Reshaping a minibinder against an acyl-CoA thioester hydrolase

Our target is an acyl-CoA thioester hydrolase from Bacteroidota, with this sequence: MKQKTLQLSFLAQTTDVNYRGTVHGGKVMKWIDEAGYALAAQYTGKYCVTKFVDDIEFKKPISIGDLVTVTATVLRLGSTSIRMHVSVASENLVEAERKDNCACDIVFVALDESGQKIPITD

Our starting binder is this 94-residue minibinder: GERREIEVTLKDGEKVVAVVEEEENGDLFILAMLPDFEVALFVKKFEINAYVFDKNNKLVKNKVKLGKSVEDPEEFLKEQLEEGKEYFEELKNQ

Computed backbone of the complex, before any changes:
């Protein structure tokens, strides 16, 4: 049985942050998209692209050196699509403080070589 | 991924520098910043996906195009930057 959860962890780096030392929203979205894609591809065995993302709000900032953890979990399967919940948490390693930074749902669709939607199962 | 910069000129002549990150499979991540907002653009084989965030990192807009309709990511980026400027200008006038 394929795993329904995927987790990635890494340190926020200087290239991820704005002039205030907090991570760009666009960069967090990149991490979300990468985790979601990896799980979608692993689960379906197919090429997947983002169909849409539910509204996302960043509740707390992420700073340089924080340990960032992105967790994607399969919620629902459609005929050609896979819906996931993705959450982002961070930890300040010096203060040992953990924060729940944001979460969203994201939907991927499976495509064939010509860009047409295909079933996620064979 | 390989990182580079590109420059986009808006219709009012303003020049915006965007960072482009390219993956080995050719997928692009493009990030462009203006004072009031940023545009993050994801370019894949059959998809271009734009996210617009305000300066508090709140998602203001998400636009996805699927299929072969997106041929020029730089032109699409210009469109999102122009639309973003208009949106935030209207907010200031309210």
């Amino acid at each position: 049985m394929k795993q329904k959860t995927l987790q990635l962890s890494f340190l926020a780096q200087t290239t991820d942050v704005n002039y205030r030392g907090t991570v760009h929203g666009g960069k967090v979205m990149k991490w979300i998209d990468e985790a979601g894609y990896a799980l979608a591809a692993q689960y379906t065995g197919k090429y997947c692209v983002t169909k849409f993302v539910d509204d996302i709000e960043f509740k707390k900032p992420i700073s340089i050196g924080d340990l960032v953890t992105v967790t994607a979990t399969v919620l629902r399967l459609g005929s050609t699509s896979i819906r996931m919940h993705v959450s982002v948490a961070s930890e300040n390693l010096v203060e040992a403080e953990r924060k729940d930074n944001c979460a969203c749902d994201i939907v991927f669709v499976a495509l064939d070589e010509s860009g047409q939607k295909i079933p996620i199962t064979d | 991924g390989e990182r580079r910069e590109i420059e986009v000129t808006l219709k009012d002549g303003e020049k915006v520098v965007a960072v482009v990150e390219e993956e080995e499979n050719g997928d692009l991540f493009i990030l462009a910043m203006l004072p009031d907002f940023e545009v993050a653009l994801f370019v894949k084989k059959f998809e271009i996906n734009a996210y617009v965030f305000d300066k508090n990192n709140k998602l203001v807009k998400n636009k996805v195009k699927l299929g072969k309709s997106v041929e020029d990511p730089e032109e699409f980026l210009k469109e999102q930057l122009e639309e973003g400027k208009e949106y935030f200008e209207e907010l200031k006038n309210q």

Every structure here is a computed model, and every verdict on binding is a prediction drawn from the modelled interface rather than a measurement.

The first mutant makes two changes to the binder, F46T and F53R. F46 sits in a loop against the target's L111, E113, S114 and G115, while F53, on strand 5, covers the target's G25, G26, M29 and F58. With these changes, predicted binding weakens sharply. The binder cannot be placed reliably, so we have no new contacts to read. Shrinking one aromatic side chain and putting a charge in place of another probably costs too much nonpolar packing, though we cannot divide the blame. The starting design remains the current lead.

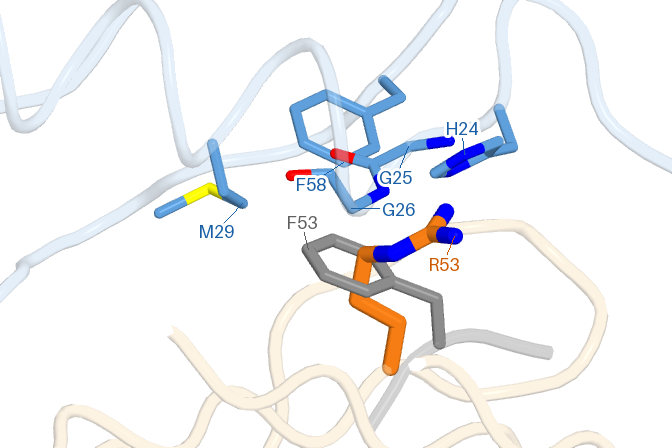
F53R, with the old side chain in gray, the new one in orange, and target residues H24, G25, G26, M29 and F58 in blue. Each close-up shows one of several predicted models, with close polar atoms joined by dashes; the text goes by what most predictions agree on, which may be fewer bonds.

Next come F46R and L59I. F46 lies along the target's L111 and the loop after it, and the binder's loop residue L59 touches the target's I56. Modelled binding of the target deteriorates. R46 reaches the target's Y47 and E113 and hydrogen bonds to the backbone of D112 and E113, but it leaves L111. Since I59 keeps the contact with I56, the arginine is the likelier cause.

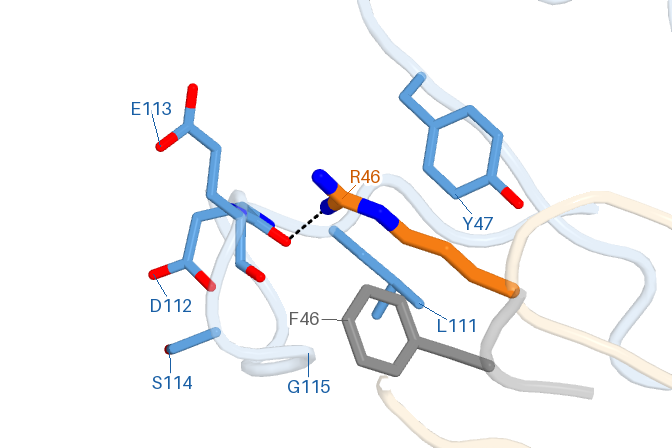
F46R beside target residues Y47 and L111 through G115.

Now take F42M with N57F. F42, on strand 4, rests against the target's helical residues M29, K30 and D33. N57, in a loop, hydrogen bonds to the backbone of the target's G25 and touches its F58. The modelled interface is plausibly about as stable as before, so we keep the current lead. M42 has the same neighbours, and F57 trades the hydrogen bond for packing against the target's G25, V28 and F58. Both changes could be neutral, or they could cancel.

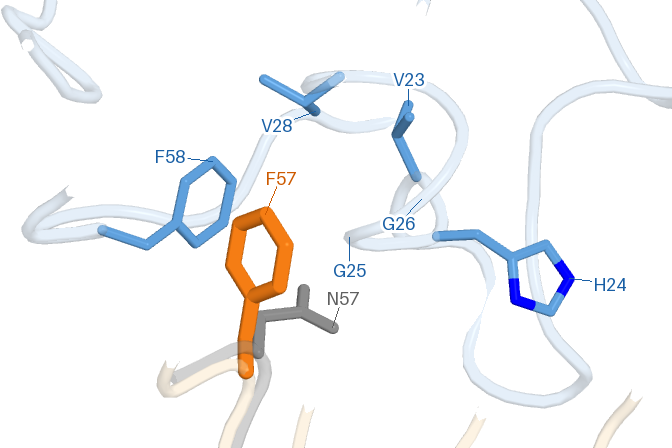
N57F among target residues G25, V28 and F58.

What about F42M alone, replacing the ring that lies on the target's M29, K30 and D33? Incorporating it is predicted to boost affinity, and this mutant becomes the current lead. Methionine touches those same residues, and the binder's E21 actually loses its salt bridge to K30, so the contacts do not explain the gain. Perhaps a flexible side chain fits the helix more comfortably. In hindsight, N57F probably offset that benefit.

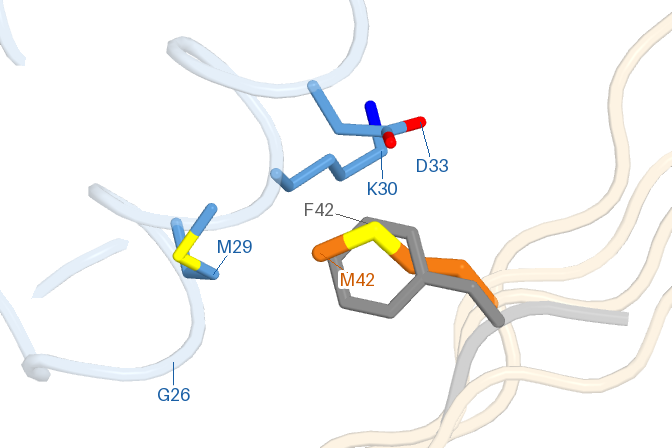
F42M facing target residues G26, M29, K30 and D33.

On that background we add M33E and K55P. M33, on strand 3, leans on the target's H24, while the loop residue K55 has no lasting partner. Following these changes, the complex shows improved predicted binding, and both carry forward. E33 only grazes the target's N18, Y19 and H24, but the backbone of P55 hydrogen bonds to the target's R20, and the bridge from the binder's E21 to K30 returns. Proline may hold the loop in a useful shape, although neither change is tested alone.

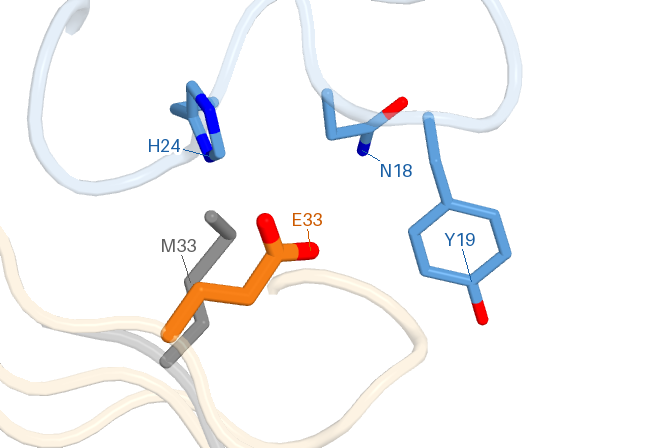
M33E near target residues N18, Y19 and H24.

The next mutant pairs E47Q with L66P. E47, on strand 5, lies against the target's V49 and T50 and hydrogen bonds to the T50 backbone. L66, on strand 6, just brushes those same residues. Predicted affinity stands above that of the current lead, so we adopt both. Q47 keeps the glutamate's contacts, which suggests they need no charge. P66 now meets the target's K51, and the binder's E33 settles against H24. Either change could supply the gain.

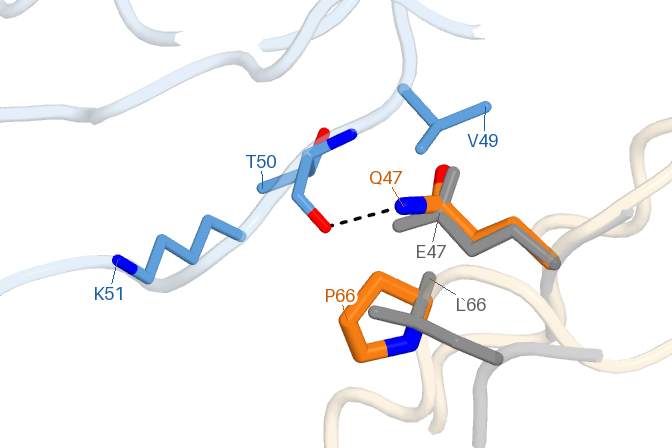
E47Q and L66P alongside target residues V49, T50 and K51.

Now consider V60I, on strand 6, where the valine has no consistent contact with the target. With V60I, predicted binding holds steady, and we keep the valine. Isoleucine finds no partner either, so its extra methyl group presumably adds nothing to the interface.

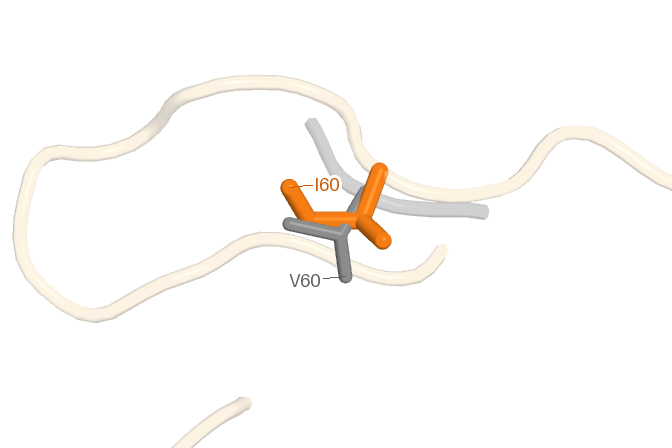
V60I, with no target residue close enough to be drawn.

We turn to E38Q and N49M. E38, on strand 4, touches the target's H24 and hydrogen bonds to both H24 and the G26 backbone. N49, on strand 5, skims the target's D33 and T50. Computed binding of the target deteriorates after these changes. M49 gains packing on T50, while Q38 keeps the G26 bond but lets go of H24. A carboxylate may be the better partner for that histidine, though N49M could share the blame.

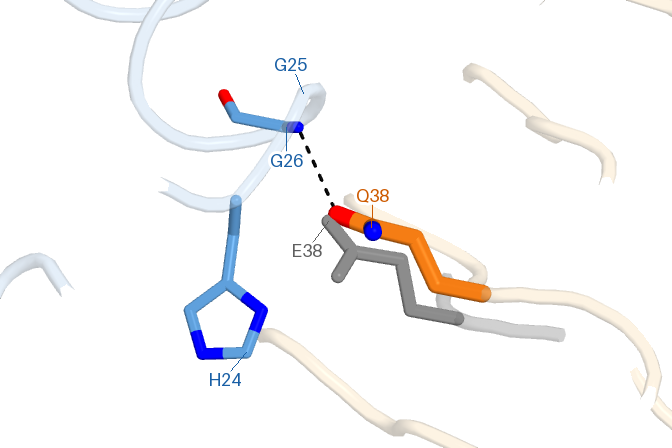
E38Q next to target residues H24, G25 and G26.

M42Q and K44T both fall on strand 4. M42 covers the target's M29, K30 and D33, and K44 forms a salt bridge with that same D33. The modelled interface is plausibly much less stable. Q42 hardly reaches K30 and D33, and T44 makes only glancing contact with the target's Y47 and V49. The binder's Y51 picks up a hydrogen bond to D33, but this apparently cannot replace nonpolar packing and a charge pair lost together.

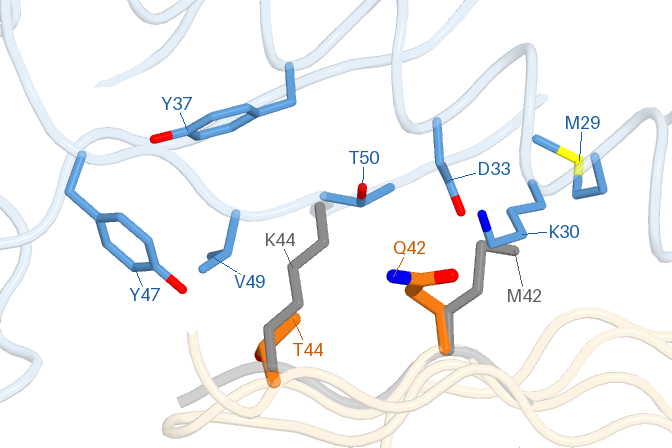
M42Q and K44T with target residues M29, K30, D33, Y47 and V49.

G84A takes us to the binder's helix, where the glycine has no regular contact with the target. Incorporating it is not expected to alter affinity much, and the current lead stays. The binder's Q47 gains a hydrogen bond to the target's T50, but the alanine itself remains away from the interface, which probably explains the indifference.

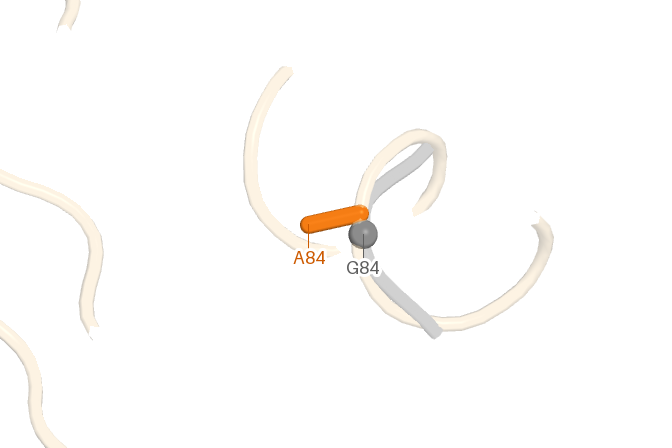
G84A, with no target residue near enough to appear.

Next is L59W, at the loop leucine that touches the target's I56. Following this change, the complex shows impaired binding in the prediction. Yet tryptophan spreads across the target's V53, D55 and I56, so the contacts offer no clear explanation. The bulky ring may fit awkwardly, and we learn that touching more of the target need not help.

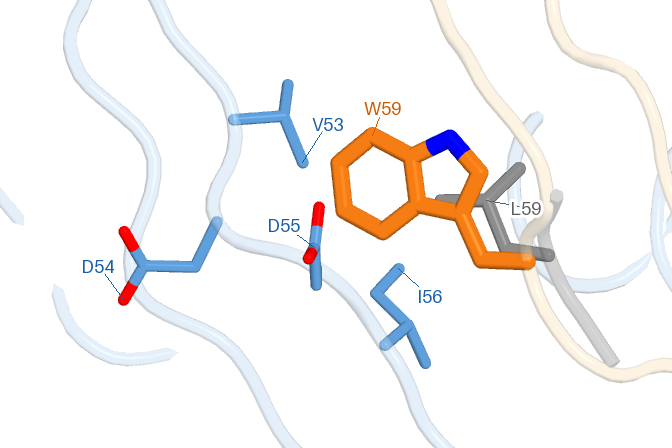
L59W against target residues V53, D54, D55 and I56.

F29L changes a strand 3 residue whose ring lies over the target's G26, K27 and K30. Predicted affinity stands below that of the current lead. Leucine holds on to K30 only, and the binder's N57 loses its hydrogen bond and packing with the target's G25. Glycine leaves a helix surface open, and a broad, flat ring probably covers that surface better than a short, branched side chain does.

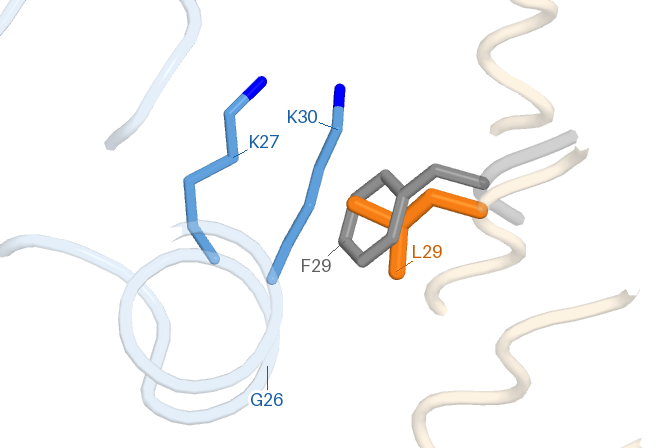
F29L over target residues G26, K27 and K30.

Now we combine E33T and K45Y. E33 rests on the target's Y19 and H24, and the loop residue K45 lies against the target's Y47, hydrogen bonding to it through its own backbone. With this pair, predicted binding weakens. T33 scarcely reaches H24, and Y45 has no settled contact. Both sites may prefer a long, flexible side chain, but we cannot say which loss matters more.

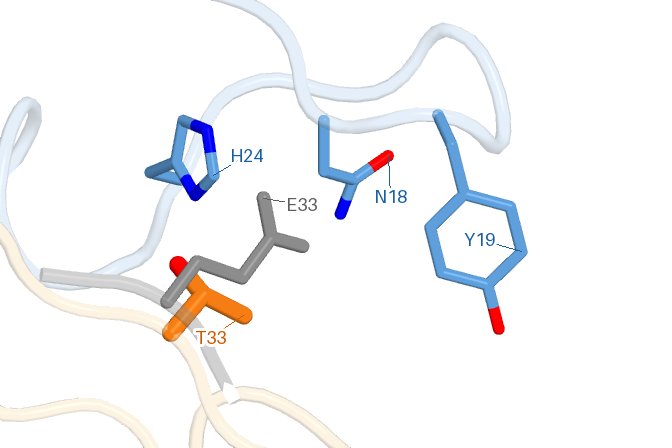
E33T near target residues N18, Y19 and H24.

Then we have F46H with F53M. In the current lead, F46 contacts the target's L111, E113, S114 and G115, and F53 contacts its G25, G26 and F58. Modelled binding of the target deteriorates severely. H46 touches the target's Y47, L111 and G115 and bonds to the E113 backbone, while M53 touches G25, M29 and F58. Elsewhere, the binder's E33 comes off H24, its M42 comes off M29, and its E21 loses K30. These scattered losses suggest that the pair disturbs how the whole binder sits.

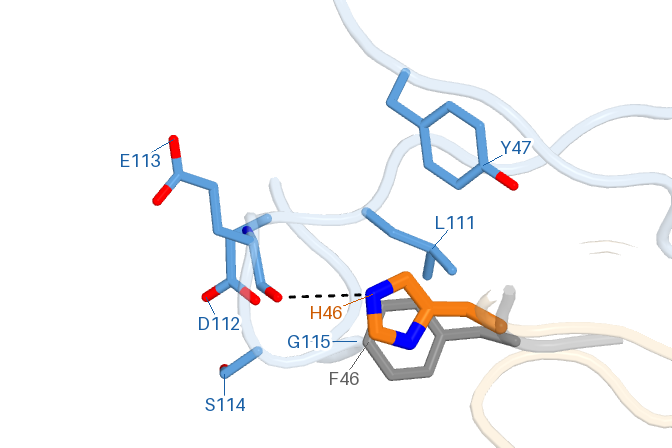
F46H beside target residues Y47 and L111 through G115.

F46K changes only the ring that lies along the target's L111 and its adjoining loop. The modelled interface is plausibly less stable. Lysine retains L111 but gives up E113, S114 and G115, and it forms no salt bridge despite the acidic residues nearby. This patch seems to reward nonpolar bulk more than an opposite charge.

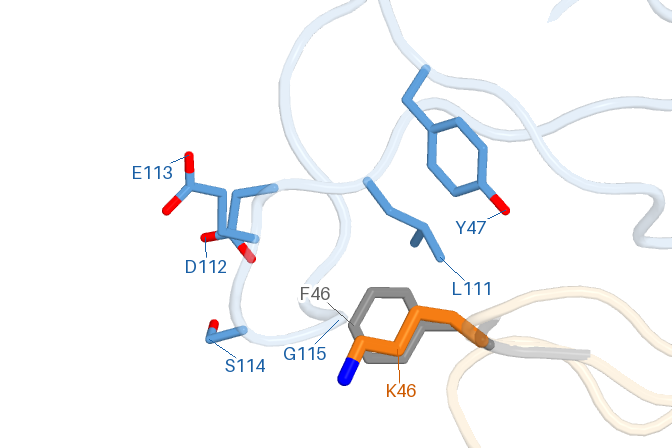
F46K with target residues Y47, L111, D112, E113, S114 and G115.

Next, F29L returns together with M42L. F29 covers the target's G26, K27 and K30, and M42 covers its M29, K30 and D33. Incorporating both leucines is predicted to reduce affinity. L29 misses G26, L42 misses M29, and the binder's E38 loses its bond to the G26 backbone. F29L is already unfavorable alone, so we can infer only that M42L does not rescue it.

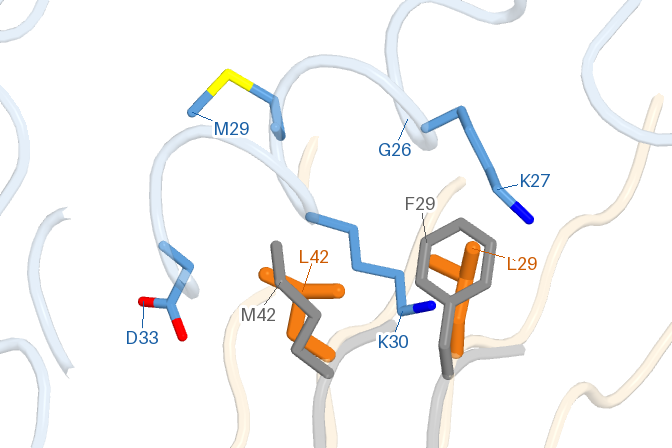
M42L and F29L facing target residues G26, K27, M29, K30 and D33.

Another mutant brings E38S and P66E. E38 engages the target's H24 and G26 backbone, and P66 sits against the target's K51. Computed affinity falls below that of the current lead. S38 still hydrogen bonds to H24 but loses the packing there and the bond to G26, probably because it is too short. E66 finds no stable partner, even in K51. Either loss could account for the result.

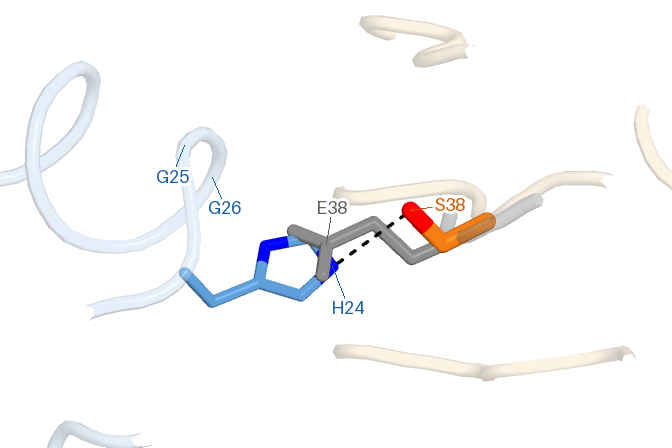
E38S next to target residues H24, G25 and G26.

What about F46L, again replacing the ring on the target's L111, E113, S114 and G115? With F46L, predicted binding holds about steady, and the current lead keeps its phenylalanine. Leucine contacts the target's Y47, L111 and G115. Set beside the lysine result, this suggests that the site needs a sizeable hydrophobic group, which does not have to be aromatic.

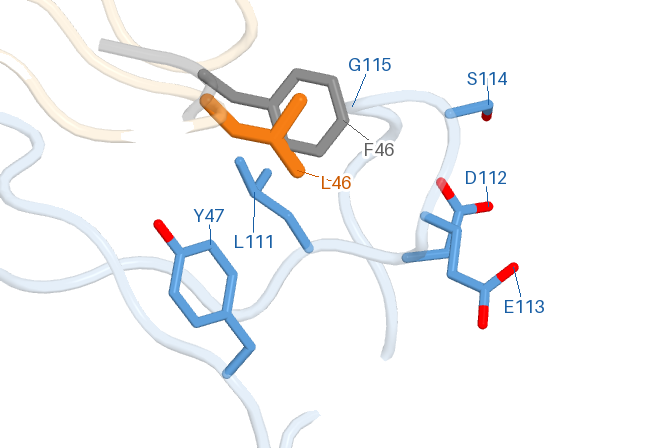
F46L beside target residues Y47 and L111 through G115.

Now take E23Q with F46P. E23, on strand 2, forms a salt bridge with the target's K30 but also sits near its like-charged E34, and F46 spans the target's L111 patch. Predicted binding of the target deteriorates. Q23 only brushes K30 and E34, so the salt bridge goes along with the repulsion. P46 keeps just L111, and the neighbouring Q47 loses its packing on the target's T50. Both changes plausibly contribute.

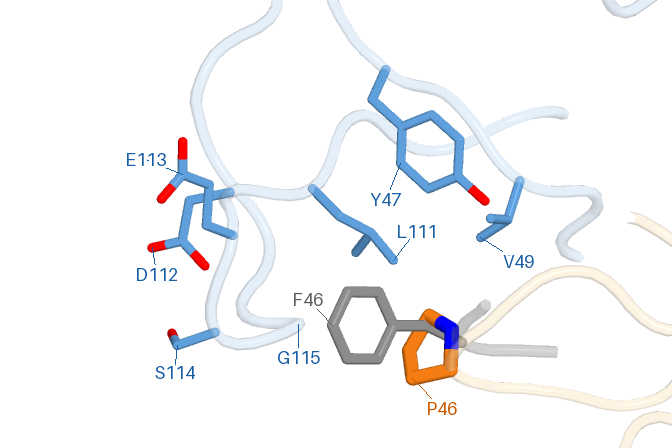
F46P among target residues Y47, V49 and L111 through G115.

The best design overall therefore carries M33E, F42M, E47Q, K55P and L66P. It is predicted to bind far better than the starting design, and its interface is modelled with confidence.

Here is its sequence: GERREIEVTLKDGEKVVAVVEEEENGDLFILAELPDFEVALMVKKFQINAYVFDPNNKLVKNKVKPGKSVEDPEEFLKEQLEEGKEYFEELKNQ

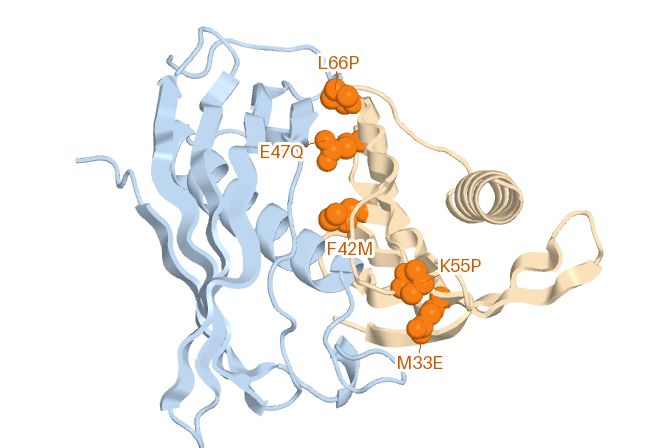
The whole final complex, with the target in pale blue, the binder in pale orange, and the side chains that differ from the start as orange spheres.

So what does this target want from a binder? Over its helix from G25 to D33, the predictions favor nonpolar cover, supplied by the binder's F29, M42 and F53. Single changes support phenylalanine over leucine at 29 and methionine over phenylalanine at 42, while the case for F53 rests on paired changes. Against the target's L111 and adjoining loop, they favor phenylalanine or leucine at binder position 46.

Around that core, the favored design keeps its polar partners. The binder's E38 meets the target's H24 and G26, its K44 meets D33, its E21 and E23 meet K30, and its N57 bonds to the backbone at G25. It also retains K45 and gains E33 with P55 and Q47 with P66, which earn their places only as pairs.

The predictions argue against lysine at 46 and tryptophan at 59, and, less directly, against other polar residues or proline at 46, replacing E38, or giving up the packing at 42 together with the salt bridge at 44. Above all, they favor side chains that fit the target's nonpolar patches while leaving the surrounding hydrogen bonds and charge pairs in place.